# A nanobody against a halobacterial helix-turn-helix protein

The target is a helix-turn-helix domain-containing protein from Halobacteria, possibly just one domain of it.

Target sequence: MVEIYEQEEASIDETDIQFAIDQGRGVKTEFYPTIPEDPKKLAITACALANNGGGQILLGVDRSGNKIGVDDSAIEEKAKEVLNQNLKRRLDRKYVSSTVEIGDSNIVLLMIDRYKKYPLTADGRFYIRHQDEDHLLNPHEVWELMNTSIGAMDSGEE

Starting nanobody, numbered sequentially rather than by an antibody scheme: EVQLVESGGGLVQAGGSLRLSCAASGSISEDSRVGWYRQAPGKQRVVVASIFGPGMIMYSNSVKGRFTISRDNAKNTVYLQMNSLKPEDTAVYYCWLINEDLFKYWGQGTQVTVSS

Co-folded model of the target and the binder:
């Protein structure tokens, strides 16, 4: 029989980048020209996506979806550092990152998983993706989000 | 360790339908990322559809409205319902999965041929 295990890590290419761009900015997808001047914004977006089912972030794509690239080959590592520092890594949250060369430029794709047990926070606050914005939750919304998470755990889902 | 086996391909006339299945040998969590690619002869592989956890489903523009990706976690199976098939949908279709430990698995592919 033919072996069906081919790779142990995610393999992302230009086709995957174009697929993500074609989705447009919205509930599942955000674009950044590069790491924001305030790096916490990147973590806020990742948090918001994770709290609303997961999603993806592109670095090197402008808000209109044009591929402008990033010049620094270390941008993926810088993005991972930002996420690790501003999201609680001890929570059972994971993401997949990949850098794809397109022409002379690089585009970084961050695939953000849905939270597993508990909603995530960025800098102590809860965010959820709403349309194309990262919405900061007020106390009532936090209460509702946590009750949904607790209810799922009580049902023996996991 | 997850093994993926695609099935359900075949020859169909334009306008017809096929349902592809991708059976996983191990448990698939609802947080696993799954997707389908296709590769036509002499062309690069292209993404068709993907699921990122519950409720995050994405399609390429070429299949949106015609194809539906779904998963049945109880059966450890991913499906691709393909309706209104066109000759340009002719390709080998591959499923893939990224599990919660970030390992990526690929199937062997199943041939879909759409005749005019």

All structures and outcomes here are computed predictions, and none has been confirmed by experiment.

## The binder's CDR loops

The first candidate carries Phe52Leu in CDR2, and predicted binding is weaker than for the starting design, which serves as the baseline. Leucine is smaller and lacks the aromatic ring, but neither design docks with confidence, so no contact explains the result.

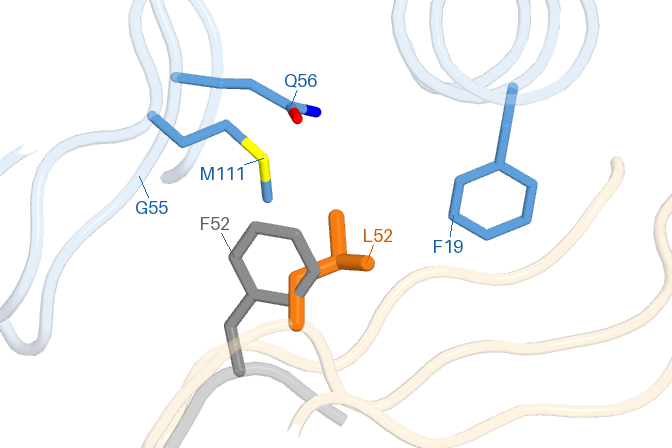
Phe52Leu near target Phe19, Gln56 and Met111, with the old side chain in gray, the new one in orange and target residues in blue. Only one of the repeated predictions is pictured each time, with dashes for its possible hydrogen bonds; the text follows the consensus of the predictions, so the two can differ.

With Met58Asn, also in CDR2, predicted affinity falls. A flexible hydrophobic side chain becomes short and polar, although the placement of both designs is too uncertain to say why that matters.

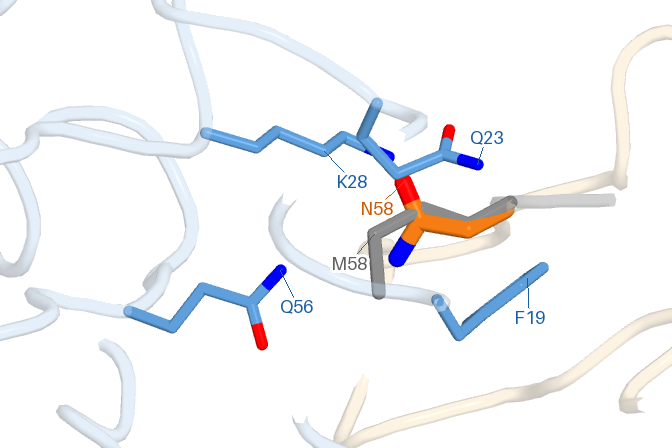
Met58Asn with target Phe19, Gln23, Lys28 and Gln56.

Arg33Leu/Phe103Arg gives weaker predicted binding. It removes a positive charge from CDR1 and adds one to CDR3. There is still no reliable pose, and the two effects cannot be separated.

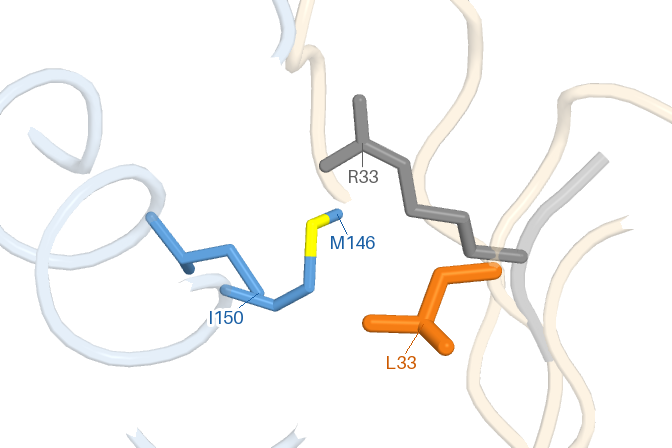
Arg33Leu near target Met146 and Ile150, with the old binder laid onto the new pose.

Gly55Asp in CDR2 raises predicted affinity and becomes the baseline. A credible pose now emerges, with binder Asp55 just grazing target Lys28, Gly53 and Arg114. An acid may suit these basic surroundings, or replacing glycine may steady the loop. Such light contacts do not settle which.

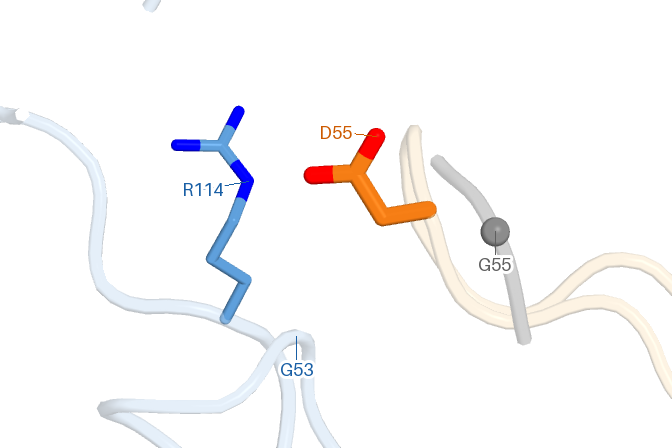
Gly55Asp with target Gly53 and Arg114.

## Position 33 and the CDR2 edge

For Arg33Leu/Pro54Ile, predicted binding is much weaker. In the baseline, binder Arg33 lies against target Met111 and forms a salt bridge with Asp113, while binder Pro54 rests on target Arg114. The candidate has no dependable pose. Losing the charge or the proline's rigidity could each be responsible.

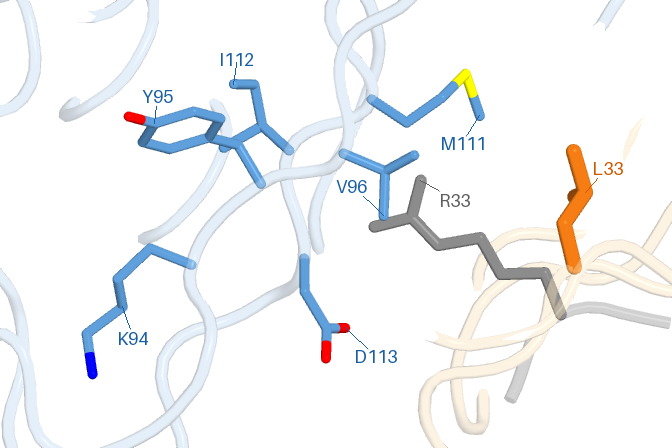
Arg33Leu with target Val96, Met111 and Asp113.

Tyr59Val in CDR2 leaves predicted affinity essentially unchanged, and the baseline stays. Position 59 hydrogen-bonds to target Gln23 through its backbone, which valine does too, so the ring appears dispensable. Binder Asn61 gains a hydrogen bond to the backbone of target Asp22, with no net benefit.

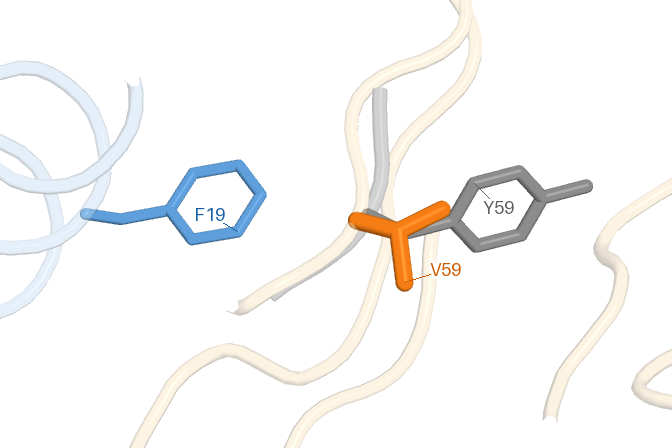
Tyr59Val near target Phe19.

When Arg33Leu is made alone, predicted affinity falls steeply. The pose again becomes unreliable, so this substitution is enough to do that without Pro54Ile. Leucine could offer hydrophobic surface to target Met111, but it cannot pair with Asp113, which suggests that the salt bridge helps locate the binder.

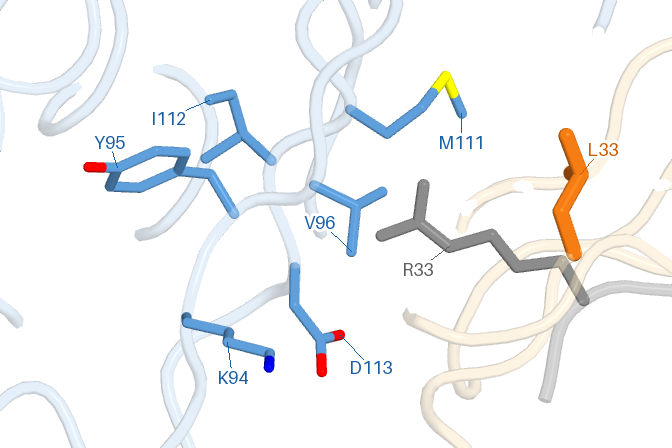
Arg33Leu among target Lys94, Val96, Met111 and Asp113.

Met56Asn in CDR2 makes predicted binding stronger and is carried forward. The methionine packs against target Lys28 and Gly55, whereas asparagine sits against target Gly54, and binder Met58 takes up contact with Lys28. A short polar residue may fit this glycine-rich stretch better while leaving room for its neighbour.

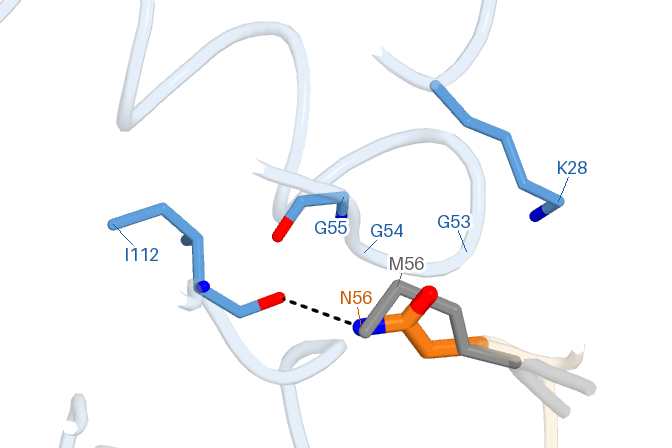
Met56Asn with target Lys28, Gly53, Gly54 and Gly55.

## CDR3 and CDR1 along the target's strands and loops

Predicted affinity rises with the CDR3 pair Ile98Leu/Leu102Thr, and both enter the baseline. Binder Ile98 only brushes target Ile12, while Leu98 packs against both Ile12 and Met111. At position 102, threonine keeps leucine's contact with target Val96. Moving the branch point of side chain 98 plausibly improves the hydrophobic fit, but neither substitution is tested alone, so the credit is shared.

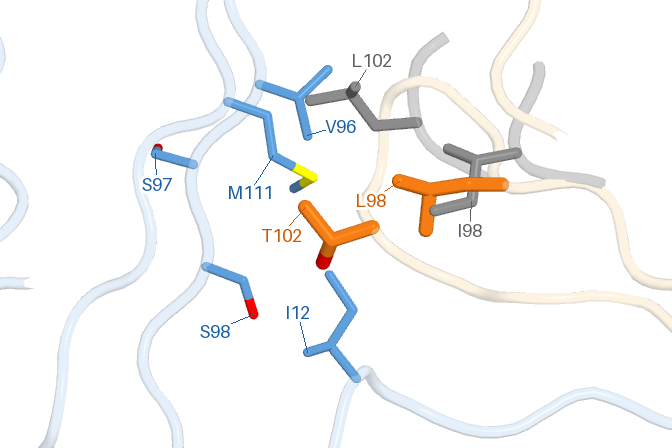
Ile98Leu/Leu102Thr with target Ile12, Val96 and Met111, the old binder laid onto the new pose.

Arg33Tyr weakens predicted binding sharply. In this baseline, binder Arg33 leans on target Val96 and still pairs with Asp113. With tyrosine, the complex is no longer placed with confidence. Bulk and a hydroxyl group apparently cannot stand in for the positive charge.

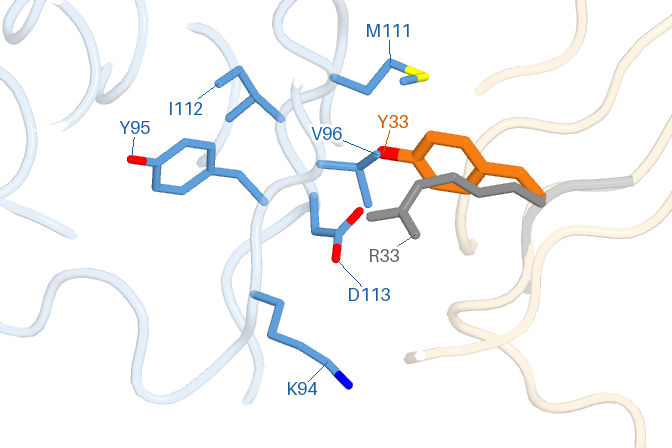
Arg33Tyr laid onto the earlier design's pose, with target Val96, Met111 and Asp113.

With Lys104Arg in CDR3, predicted binding is stronger, giving a new baseline. Both residues make a backbone-to-backbone hydrogen bond with target Ala10 and a salt bridge with Asp16. Arginine also packs against Ala10, perhaps helped by its broader side chain. This seems to outweigh the loss of contact between binder Gln3 and target Ile4.

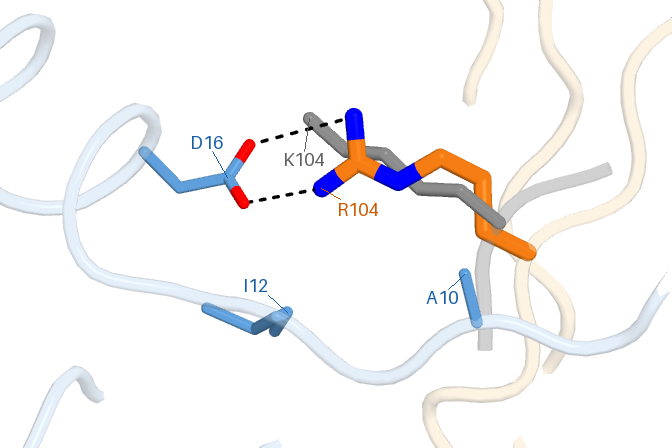
Lys104Arg with target Ala10, Ile12 and Asp16.

## The flanks of CDR2 and neighbouring CDR1

Phe52Pro brings a large fall in predicted affinity. Binder Phe52 packs against target Met111, but proline scarcely reaches Met111 or Asp113. Binder Arg33 gains contact with Met111 without making up the difference. Since leucine also fared worse here, albeit in an uncertain pose, the large ring probably matters. Proline may also distort the backbone.

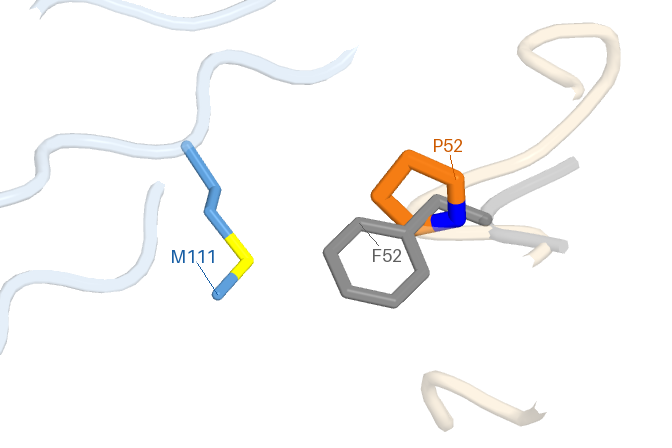
Phe52Pro with target Met111.

Predicted binding is far weaker with Tyr59Asn. The backbone hydrogen bond to target Gln23 survives, and binder Arg33 again picks up Met111, so the contacts do not explain the drop. Valine was tolerated on an earlier baseline. One possibility is that tyrosine and valine both support an extended backbone that asparagine favors less.

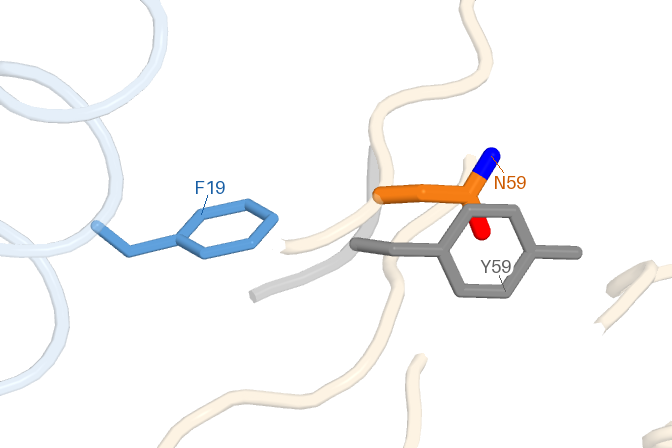
Tyr59Asn near target Phe19.

Arg33Ser lowers predicted affinity greatly. No trustworthy pose remains to replace the one in which arginine meets target Val96 and Asp113. Aliphatic, aromatic and small polar replacements have now all had this effect, and the simplest inference is that the position needs a long, positively charged side chain.

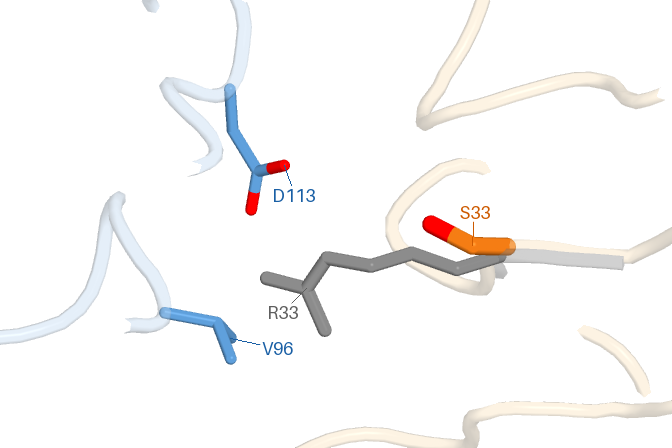
Arg33Ser laid onto the earlier design's pose, with target Val96 and Asp113.

## The start of CDR3

For Leu98Phe, predicted binding is much weaker. Phenylalanine keeps the contact with target Ile12 but loses Met111. New contacts appear elsewhere: binder Arg33 meets target Met111, binder Asn56 meets target Lys28, and binder Arg104 forms a salt bridge with target Asp13. These gains do not compensate, and the rigid ring may simply be the wrong shape for a space that leucine fits.

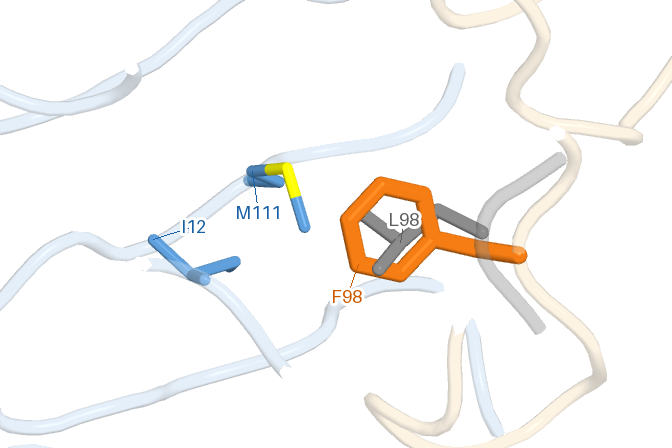
Leu98Phe with target Ile12 and Met111.

Asn99Leu causes predicted affinity to fall markedly. Neither residue touches the target consistently. However, binder Thr102 loses its contact with target Val96, while binder Asp55 settles against target Arg114. The effect is probably indirect, with asparagine helping to hold CDR3 in shape.

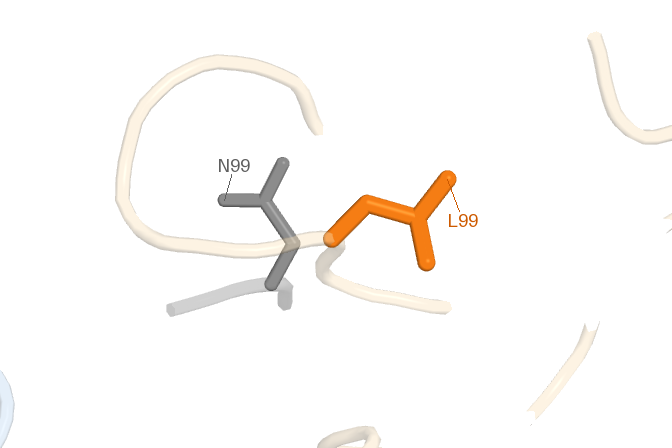
Asn99Leu, with no target residue close enough to be drawn.

## CDR1 at position 31

With Asp31Ile, predicted binding becomes far weaker. Binder Asp31 packs against target Lys116 and forms a salt bridge with it, whereas isoleucine makes no lasting contact. Binder Thr102 also leaves target Val96, and Arg33 gains target Met111. Removing the charge pair seems to unsettle the interface beyond CDR1.

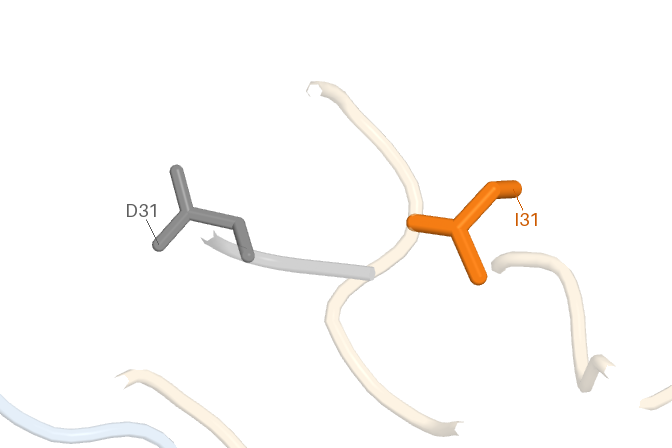
Asp31Ile, with the old binder laid onto the new pose and no target residue close enough to be drawn.

Asp31Glu lowers predicted affinity, though less than isoleucine does. Glutamate retains the salt bridge with target Lys116 but loses the close packing. The comparison suggests that charge matters most here, and that aspartate's shorter reach gives the better fit.

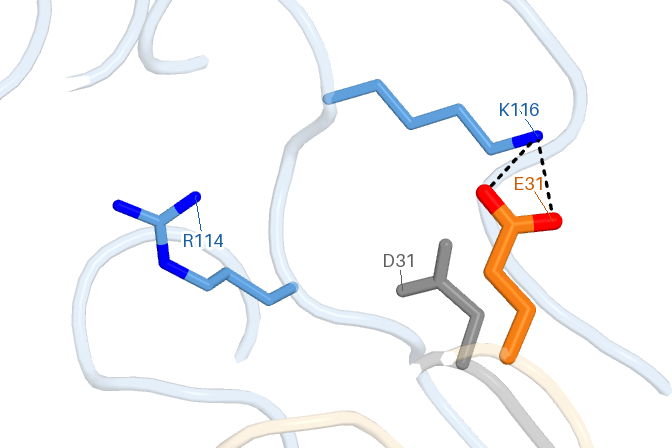
Asp31Glu with target Arg114 and Lys116.

## The whole interface

The best design carries Gly55Asp/Met56Asn/Ile98Leu/Leu102Thr/Lys104Arg. Its predicted binding is far stronger than that of the starting nanobody, and its interface is modelled with confidence.

Final sequence: EVQLVESGGGLVQAGGSLRLSCAASGSISEDSRVGWYRQAPGKQRVVVASIFGPDNIMYSNSVKGRFTISRDNAKNTVYLQMNSLKPEDTAVYYCWLLNEDTFRYWGQGTQVTVSS

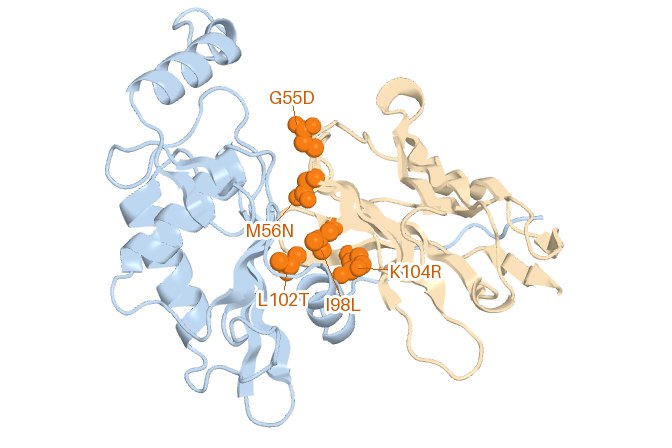
The final complex, with the target in pale blue, the binder in pale orange and the side chains that differ from the start as orange spheres.

The predictions favor a binder that surrounds well-fitted hydrophobic contacts with complementary charges. The target's Asp113 to Lys116 loop calls for arginine at binder position 33, facing Asp113, and aspartate at 31, facing Lys116. Binder Glu30 and Pro54 meet Arg114 in the same loop. On the target's acidic Asp13 to Asp16 stretch, binder Arg104 pairs with Asp16 and framework Arg45 with Asp13, though Glu30 and Arg45 are never varied.

The favored hydrophobic arrangement has binder Phe52 on target Met111, Leu98 on Ile12 and Met111, and Thr102 on Val96. Binder Val47, Met58 and Ser60 cover Phe19 on the target's helix. Near target Lys28 and Gly54, the models prefer short polar residues in CDR2: Asp55, whose backbone hydrogen-bonds to Lys28, and Asn56. Position 59 binds target Gln23 through its backbone and accepts tyrosine or valine.

The predictions argue against removing the charge at binder position 31 or 33, lengthening Asp31, shrinking Phe52, or putting phenylalanine at 98. They also disfavor asparagine at 59 and leucine at 99, a reminder that a side chain can matter even when it makes no steady contact with the target.